# Placing Greasy and Charged Side Chains on a Mixed Protein Surface

Some protein surfaces are easy to describe: a greasy patch wants greasy partners, and a charged patch wants the opposite charge. The site studied here is both at once. The target is the chalcone isomerase-like protein from Ectothiorhodosinus mongolicus, and the binder is a nanobody of 123 residues. Every structure and every outcome below is computed, by a model that judges predicted interfaces; nothing has been measured.

Target sequence: MITRAKKVWFAPLALMLMLSSSLGAVSMIPSNQDLVLKSSGTATWMRFVRVYDAALFAPSDARVEQVLQKDVPLSLKIEYLIGVSADNIVKAADVALARQHGPEVLDRYSTHIQRLHQSYQSTEPGDRYRLDYRPGEGISLWFNDQYLVSINDDKFARLYVGIWLGEQPLSERLRTALLNWED

Starting binder sequence: QVQLVESGGGLAKPGGSLRLSCVATGTFDRILLAGWYRQAPGKDRELVAEITFDGSTNYADSVKGRFTISRDDAKNAVYLQMSDLKSEDTAVYYCNIFVGDPEIFGGAEEEYWGQGTRVTVSS

Predicted structure:
């Protein structure tokens, strides 16, 4: 029965080709084209040294409560006004995360934190970051309109957005400005 | 948690002196910026004097040459020496302190205000 050996050989090849064509790429999180400017504020050092301007973008019909609950997509656009080393950007984020979360939570996400923080670059005045969040998907980071990294974990993404918008944030004054929407 | 303890206010005569003290207690890295503000009745709160962690000072024009701000980092204390007091110095004086790590930029510092200390200058 020569025909039985050929049948087995065809079945593995067909399955392999179908899987390879449909599962090839993890795309970047889609552009937040439907987002509009909601608020802006300035991060300062010692009250008067302006470090960066931040702008919060969300859907035109979103309410601030939905942003606080991370129920809608958002973008945080940051323009640095001074040079800050990548190490100091990472250190500031680590301080905020440690203020907000216990060591068990931070250890759970240590690989995600490491991937994201390895992507930070030192700034010159005028350099821009964008952090994009999509509910149920994750976050992506952009530097001067160039893609750096995505973390496809919604729980981590919510935690990381909390650096600016959560309780005990990096800056209470900036959080207040970013949540003060005109309506 | 950081707590500020203010002292040294009270009544003075014109030409007299007072020394305000503000002591920060609790867990923090260091005092980055400290200052004194004042608010007279019916007026906005205004800066009187401030001092940075590197010792640089800034004074309101109305108090230059009469007031001196200083700090003692071993005691986490900030002082305002007020000399040649005038009736227009009558106000509630507030201590304002920023604490944090001087190498971290972008809002990781924490701001604290004192409850206020009354200074009255009258004959």
């Amino acid at each position: 029965m020569i025909t039985r050996a050929k049948k087995v050989w065809f079945a593995p090849l067909a399955l392999m080709l179908m899987l390879s064509s449909s599962l090839g790429a993890v795309s970047m999180i889609p552009s937040n084209q439907d987002l509009v400017l909601k608020s802006s504020g300035t991060a300062t050092w010692m009250r008067f040294v302006r470090v960066y301007d931040a702008a919060l973008f969300a859907p035109s019909d979103a309410r601030v409560e939905q942003v606080l609950q991370k129920d809608v997509p958002l973008s945080l656009k940051i323009e640095y006004l001074i040079g800050v080393s990548a190490d100091n950007i990472v250190k500031a984020a680590d301080v905020a995360l440690a203020r907000q979360h216990g060591p068990e939570v931070l250890d759970r996400y240590s690989t995600h934190i490491q991937r994201l923080h390895q992507s930070y670059q030192s700034t010159e005045p005028g350099d821009r970051y964008r952090l994009d969040y999509r509910p149920g998907e994750g976050i992506s980071l952009w530097f001067n309109d160039q893609y750096l990294v995505s973390i496809n974990d919604d729980k981590f993404a919510r935690l990381y957005v909390g650096i600016w918008l959560g309780e005990q944030p990096l800056s209470e004054r900036l959080r207040t400005a970013l949540l003060n929407w005109e309506d | 948690q950081v707590q500020l303890v203010e002292s040294g206010g009270g009544l003075a005569k014109p030409g007299g002196s007072l020394r305000l003290s503000c002591v920060a207690t609790g867990t923090f890295d260091r005092i980055l910026l400290a200052g004194w503000y004042r608010q007279a009745p019916g007026k906005d709160r205004e800066l009187v004097a401030e001092i940075t962690f590197d010792g640089s000072t800034n004074y309101a024009d109305s108090v230059k040459g009469r007031f001196t701000i200083s700090r003692d980092d071993a005691k986490n204390a900030v002082y305002l020496q007020m000399s040649d007091l005038k009736s227009e110095d009558t106000a509630v004086y507030y201590c304002n302190i920023f604490v944090g790590d001087p190498e971290i930029f972008g809002g990781a510092e924490e701001e604290y205000w004192g409850q206020g200390t009354r200074v009255t200058v009258s004959s």

Residues are numbered sequentially along each chain, not by an antibody scheme.

On the target, a strand offers Trp45, Phe48 and Val51, with Met46 and Arg47 in a neighboring loop. A helix alongside presents Asn88, Lys91, Ala92, Val95 and Arg99. Nonpolar surface therefore lies close to several positive charges. The starting nanobody meets it mostly with CDR3, its longest loop, which carries both nonpolar and acidic residues. CDR1 and CDR2 add Leu32, Leu33, Glu50 and Phe53. The problem is to decide which positions should be nonpolar, which should be acidic, and how large each side chain can be.

## 1. F98I

The first variant replaces the binder's Phe98, in CDR3, with isoleucine. It ranks better than the starting design, so the change is kept. Phe98 rests against the target's Arg47; Ile98 keeps that contact and adds Met46. The gain comes despite losses elsewhere in the model, where binder Glu103 gives up a backbone hydrogen bond to Asn88 and Glu110 its salt bridge with Arg99. A likely reason is that a compact aliphatic side chain suits the nonpolar Met46 while still lying against Arg47.

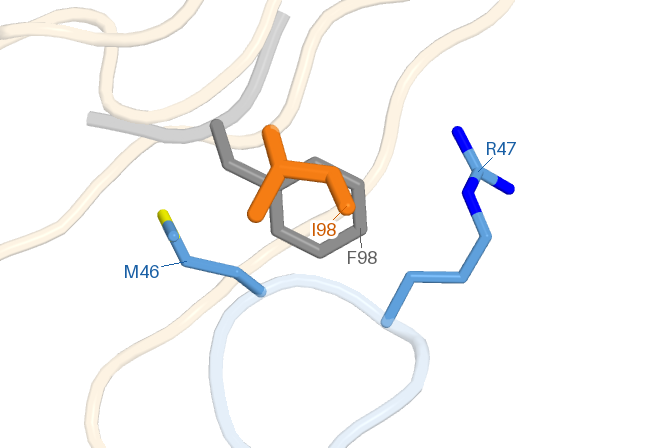
Close-up of F98I, with the old side chain in gray, the new one in orange and target residues Met46 and Arg47 in blue. These views use one predicted model apiece and draw its polar contacts as dashes; a bond that most other predictions lack is treated as absent in the text.

## 2. P102W

Here Pro102, also in CDR3, becomes tryptophan. The change is computed to be strongly unfavorable, and the best design so far stays as it was. Pro102 makes only slight contact with the target's Trp45. For Trp102 the model gives no placement that can be trusted, so there are no new contacts to interpret. Tryptophan is far larger than proline, and its bulk may simply be hard to accommodate here.

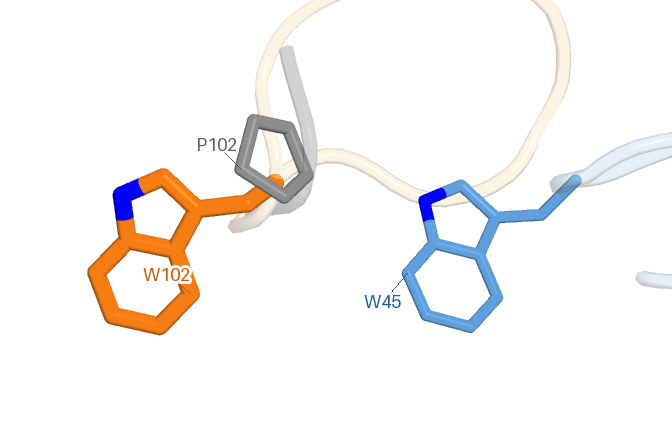
Close-up of P102W, with target residue Trp45.

## 3. F105I

This variant changes Phe105, near the middle of CDR3, to isoleucine. It is predicted to improve binding, and the change is carried forward. Phe105 packs against target residues Trp45, Val51 and Val84. Ile105 holds on to Trp45 alone, but its backbone now hydrogen-bonds to Asn88. Around it, Leu33 and Glu50 of the binder reach Phe48, and Glu110 regains its salt bridge with Arg99. In exchange, Ile104 leaves Val95, and Ala108 loses a backbone hydrogen bond with Leu170. The smaller side chain stays nonpolar, which probably suits Trp45, and it may let the neighboring residues settle better.

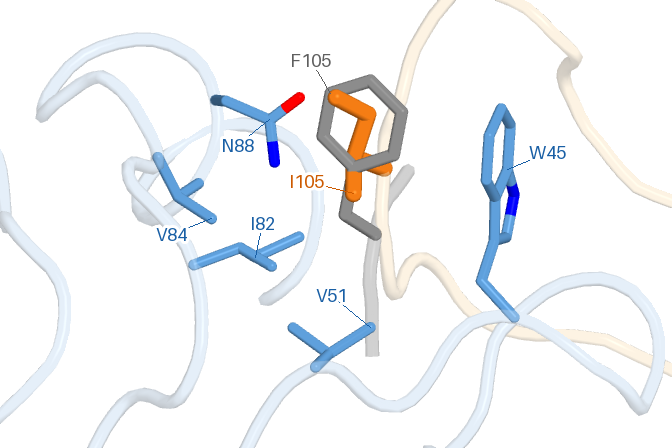
Close-up of F105I, with target residues Trp45, Val51, Ile82, Val84 and Asn88.

## 4. A108G and E110L

Two changes arrive together in the later part of CDR3: Ala108 becomes glycine and Glu110 becomes leucine. The pair ranks better than the best design so far and is kept. Ala108 packs on the target's Arg99 and Leu170; Gly108 instead makes a backbone hydrogen bond to Arg99. Glu110 both packs on Arg99 and pairs with its charge, whereas Leu110 only packs on it. Nearby, Ile105 recovers contact with Val51, while Leu33 loses Phe48. Giving up a salt bridge does not prevent the gain, perhaps because leucine can still lie against the nonpolar part of the arginine side chain. The two changes were not tested apart, so neither can claim the credit.

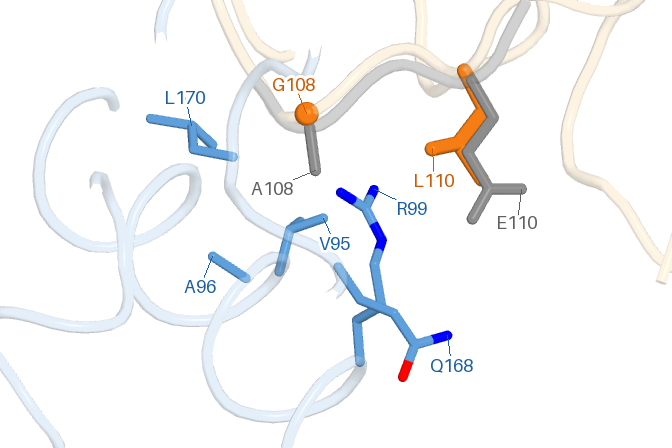
Close-up of A108G and E110L, with target residues Val95, Ala96, Arg99, Gln168 and Leu170.

## 5. F53D

In CDR2, Phe53 is replaced by aspartate. The variant ranks worse, and the change is dropped. Phe53 packs on the target's Met46, a nonpolar contact. Asp53 scarcely meets that residue. The likely reason is polarity: a small, negatively charged side chain offers little to methionine, where the large aromatic ring had offered a broad nonpolar surface.

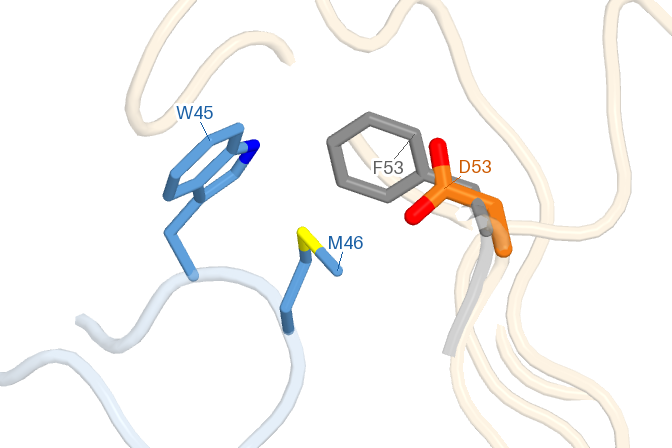
Close-up of F53D, with target residues Trp45 and Met46.

## 6. I105T

Position 105 returns, now with its isoleucine changed to threonine. This is predicted to impair binding severely, so Ile105 remains. The isoleucine packs on Trp45 and Val51 of the target, and its backbone hydrogen-bonds to Asn88. Thr105 retains only the Trp45 contact. Threonine is smaller and carries a polar hydroxyl group, which plausibly makes it a poorer partner for this nonpolar surface.

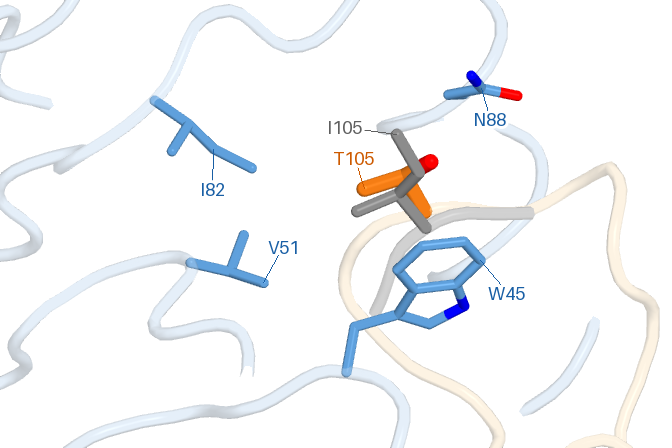
Close-up of I105T, with target residues Trp45, Val51, Ile82 and Asn88.

## 7. I104V

The neighboring Ile104 is trimmed to valine, a loss of one carbon. The variant ranks far worse, and the best design so far is unchanged. Ile104 packs on the target's Lys91 and Ala92 and makes a backbone hydrogen bond to Trp45. Val104 keeps both packing contacts and adds Val95, yet that hydrogen bond disappears. Elsewhere, Glu103 gains a salt bridge with Lys91 and Gly108 a backbone hydrogen bond with Leu170. Against these stand three losses: the backbone bond from Ile105 to Asn88, the packing of Leu110 on Arg99, and the salt bridge from Glu111 to Arg173. Both side chains are nonpolar, so polarity cannot be the cause; the slightly smaller size may leave the loop less well held.

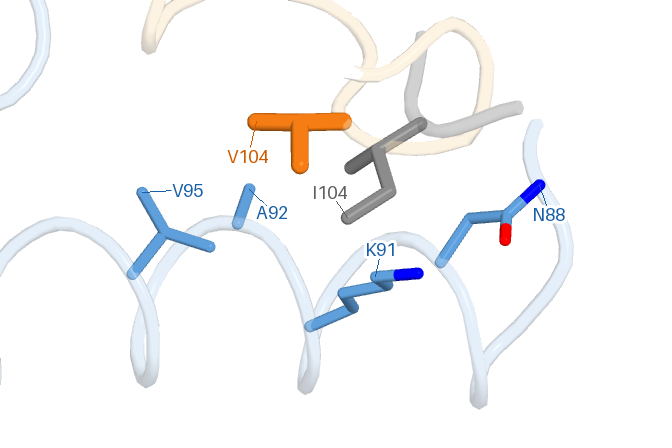
Close-up of I104V, with target residues Asn88, Lys91, Ala92 and Val95.

## 8. E109I

Glu109, toward the end of CDR3, becomes isoleucine. The change is computed to be highly unfavorable and is not kept. Glu109 does two jobs: it packs on the target's Trp45, and its side chain hydrogen-bonds to the backbone of Met46. The model finds no dependable placement for Ile109, so its contacts cannot be read. What is certain is that an isoleucine side chain cannot form a hydrogen bond, and losing that ability is a reasonable explanation.

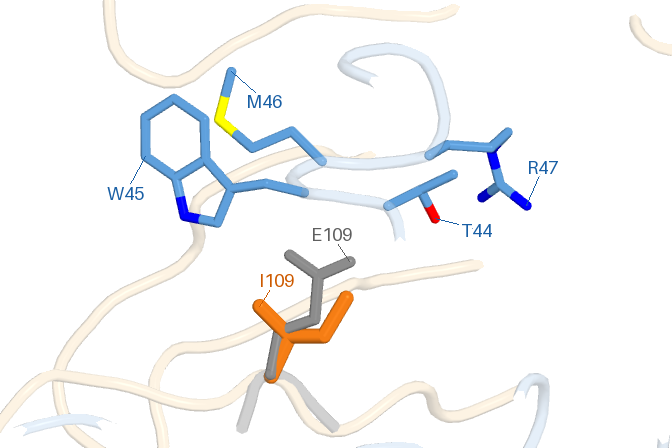
Close-up of E109I, the variant laid onto the earlier design's pose, with target residues Thr44, Trp45, Met46 and Arg47.

## 9. I105R and L110Q

Two CDR3 positions change together, Ile105 to arginine and Leu110 to glutamine. The pair ranks worse than the best design so far, which stands. Arg105 still packs on the target's Trp45 and keeps the backbone hydrogen bond to Asn88, but it loses Val51. Gln110 goes on packing against Arg99, as Leu110 does. A charged side chain is an unlikely match for Val51, which may account for part of the decline. Because the changes came as a pair, their separate effects remain unknown.

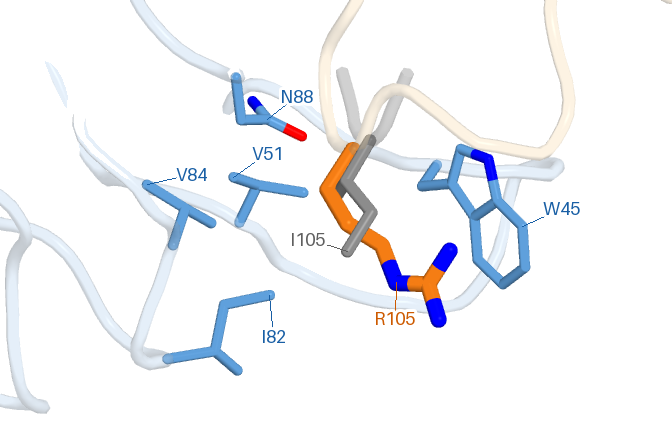
Close-up of I105R, with target residues Trp45, Val51, Ile82, Val84 and Asn88.

## 10. I104F

Ile104 now becomes phenylalanine, larger and aromatic. The variant is predicted to bind far less well, and isoleucine stays. Phe104 keeps the target's Lys91 and picks up Asn88, but it loses Ala92 and the backbone hydrogen bond to Trp45. Several contacts appear elsewhere: Leu32 on Trp45, Thr52 on Met46, and a salt bridge from Glu50 to Arg47. Two others vanish, Ile105 on Val51 and the backbone bond from Gly108 to Arg99. The extra bulk of the ring probably disturbs how this part of CDR3 sits, and the new contacts do not make up for it.

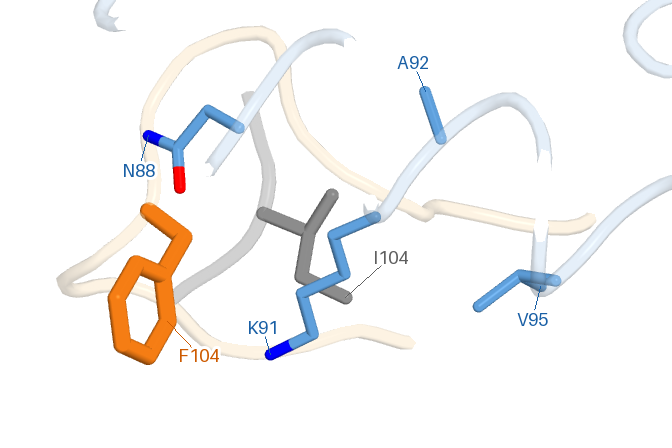
Close-up of I104F, with target residues Asn88, Lys91, Ala92 and Val95.

## 11. L32R

In CDR1, Leu32 is changed to arginine. It ranks far worse, and the change is not carried forward. Leu32 packs on the target's Met46. Arg32 keeps that contact and adds Trp45, while Glu50 gains a salt bridge with Arg47. Counted as contacts, this looks like progress, so the contacts do not explain the result. One possibility is that a positive charge is poorly suited to a spot where a nonpolar side chain meets methionine.

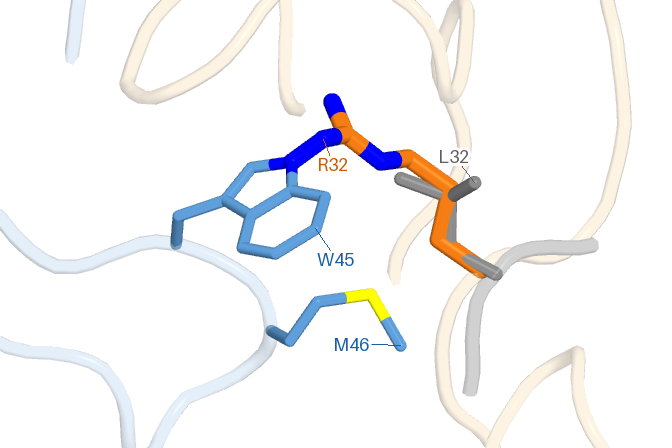
Close-up of L32R, with target residues Trp45 and Met46.

## 12. G107I and E111K

This variant pairs Gly107 to isoleucine with Glu111 to lysine, both in CDR3. Together they are computed to be unfavorable, and neither is kept. Gly107 lightly touches Trp45, Ala92, Val95 and Leu170 of the target; Ile107 packs on Ala92 and Val95. Glu111 forms salt bridges with Arg47 and Arg173, while Lys111 has no lasting contact. The whole binder also shifts in the model. Asp29 pairs with Arg99, Asp101 makes a backbone hydrogen bond to Trp45, and Pro102 packs on Met46, but Asn96 and Ile98 lose Arg47 and Glu109 no longer packs on Trp45. Lysine would repel the arginines that glutamate attracts, a likely contributor, though the pair cannot be separated.

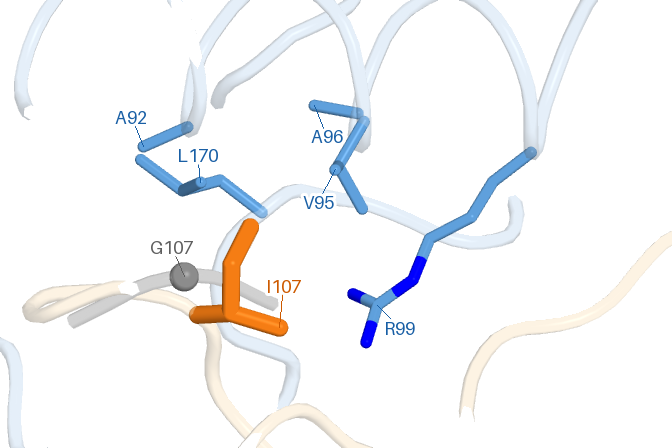
Close-up of G107I, with target residues Ala92, Val95, Ala96, Arg99 and Leu170.

## 13. I104Y

Tyrosine takes its turn at position 104. The variant ranks worse, and Ile104 is retained. Tyr104 preserves the backbone hydrogen bond to the target's Trp45, but its side chain packs on Asn88 in place of Lys91 and Ala92. Leu32 gains Trp45, Leu33 gains Phe48 and Thr52 gains Met46; Ile105 loses Val51, and Gly108 its backbone bond to Arg99. As with phenylalanine, a large aromatic side chain seems a poor substitute for isoleucine beside Ala92.

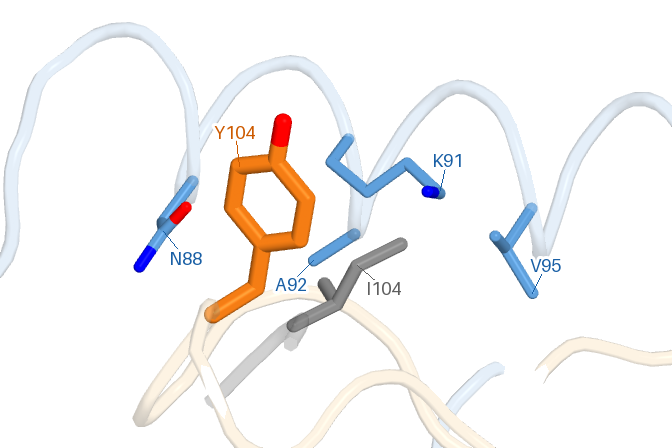
Close-up of I104Y, with target residues Asn88, Lys91, Ala92 and Val95.

## 14. G107A

Gly107 gains a single methyl group by becoming alanine. The change is predicted to impair binding greatly, and the glycine stays. Gly107 brushes Trp45, Ala92, Val95 and Leu170 on the target, whereas Ala107 packs on Ala92. A firmer contact with one residue thus accompanies a much poorer ranking, and the contacts alone do not say why. There may be little room for any side chain here.

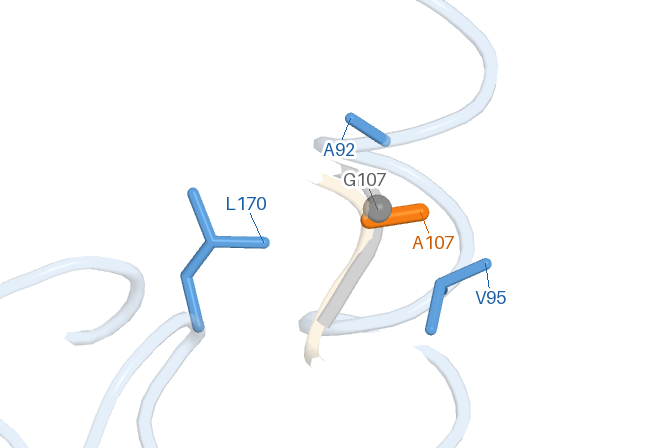
Close-up of G107A, with target residues Ala92, Val95 and Leu170.

## 15. I98E and E111Q

Ile98 becomes glutamate while Glu111 becomes glutamine. The pair ranks far worse, and the best design so far is unaltered. Ile98 packs on the target's Arg47; Glu98, despite its opposite charge, finds no stable partner. Gln111 only grazes Glu172 and Arg173, where Glu111 had bridged Arg47 and Arg173. Glu50 does pair with Arg47, and Glu109 gains a backbone hydrogen bond with Leu170. However, Asn96 loses its hydrogen bond to Arg47, Gly108 its backbone bond to Arg99, and Glu109 its side-chain bond to the Met46 backbone. Removing the negative charge at 111 probably weakens the hold on the arginines, but the share owed to each change is unresolved.

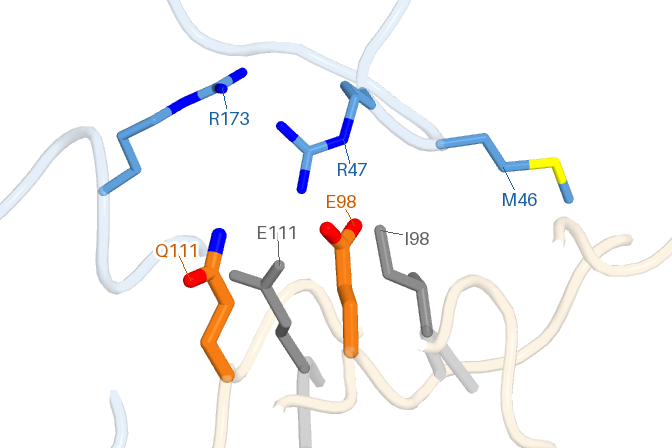
Close-up of I98E and E111Q, with target residues Met46, Arg47 and Arg173.

## The best design

The overall best is the design reached in the fourth variant, carrying F98I, F105I, A108G and E110L. It ranks far better than the starting nanobody, and the model is moderately confident in its interface. Whether it binds in reality is unknown.

Final binder sequence: QVQLVESGGGLAKPGGSLRLSCVATGTFDRILLAGWYRQAPGKDRELVAEITFDGSTNYADSVKGRFTISRDDAKNAVYLQMSDLKSEDTAVYYCNIIVGDPEIIGGGELEYWGQGTRVTVSS

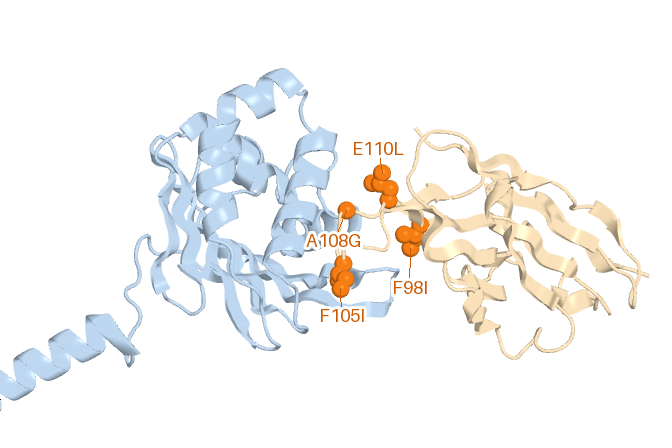
The whole final complex, with the target in pale blue, the binder in pale orange and the side chains that differ from the start shown as orange spheres.

## What this target wants from a binder

The predictions favor a CDR3 whose center is nonpolar and closely sized. Position 104 is the most demanding: isoleucine outranks the smaller valine and the larger phenylalanine and tyrosine. At 105, isoleucine against Trp45 and Val51 is favored over phenylalanine and threonine; arginine also fared worse there, though alongside another change. At 98, isoleucine is preferred to phenylalanine, and glutamate looks unpromising, with the caveat that it was tried only in a pair.

Gly107 is best left alone, since even alanine is costly. Glycine at 108 and leucine at 110 are favored as a pair, with their individual merits open.

Acid is favored at particular places. Glu109, which reaches the Met46 backbone and Trp45, should not become isoleucine. Glu111 pairs with Arg47 and Arg173, and both variants that removed its charge ranked worse, although each carried a second change.

At the edge of the site, the predictions favor nonpolar Leu32 and Phe53 near Met46 over the charged replacements tried, and proline over tryptophan at 102. The broader lesson is to avoid judging a change by its number of contacts: several variants gained some and still ranked far worse. Here, the fit of each side chain to its own spot appears to matter more.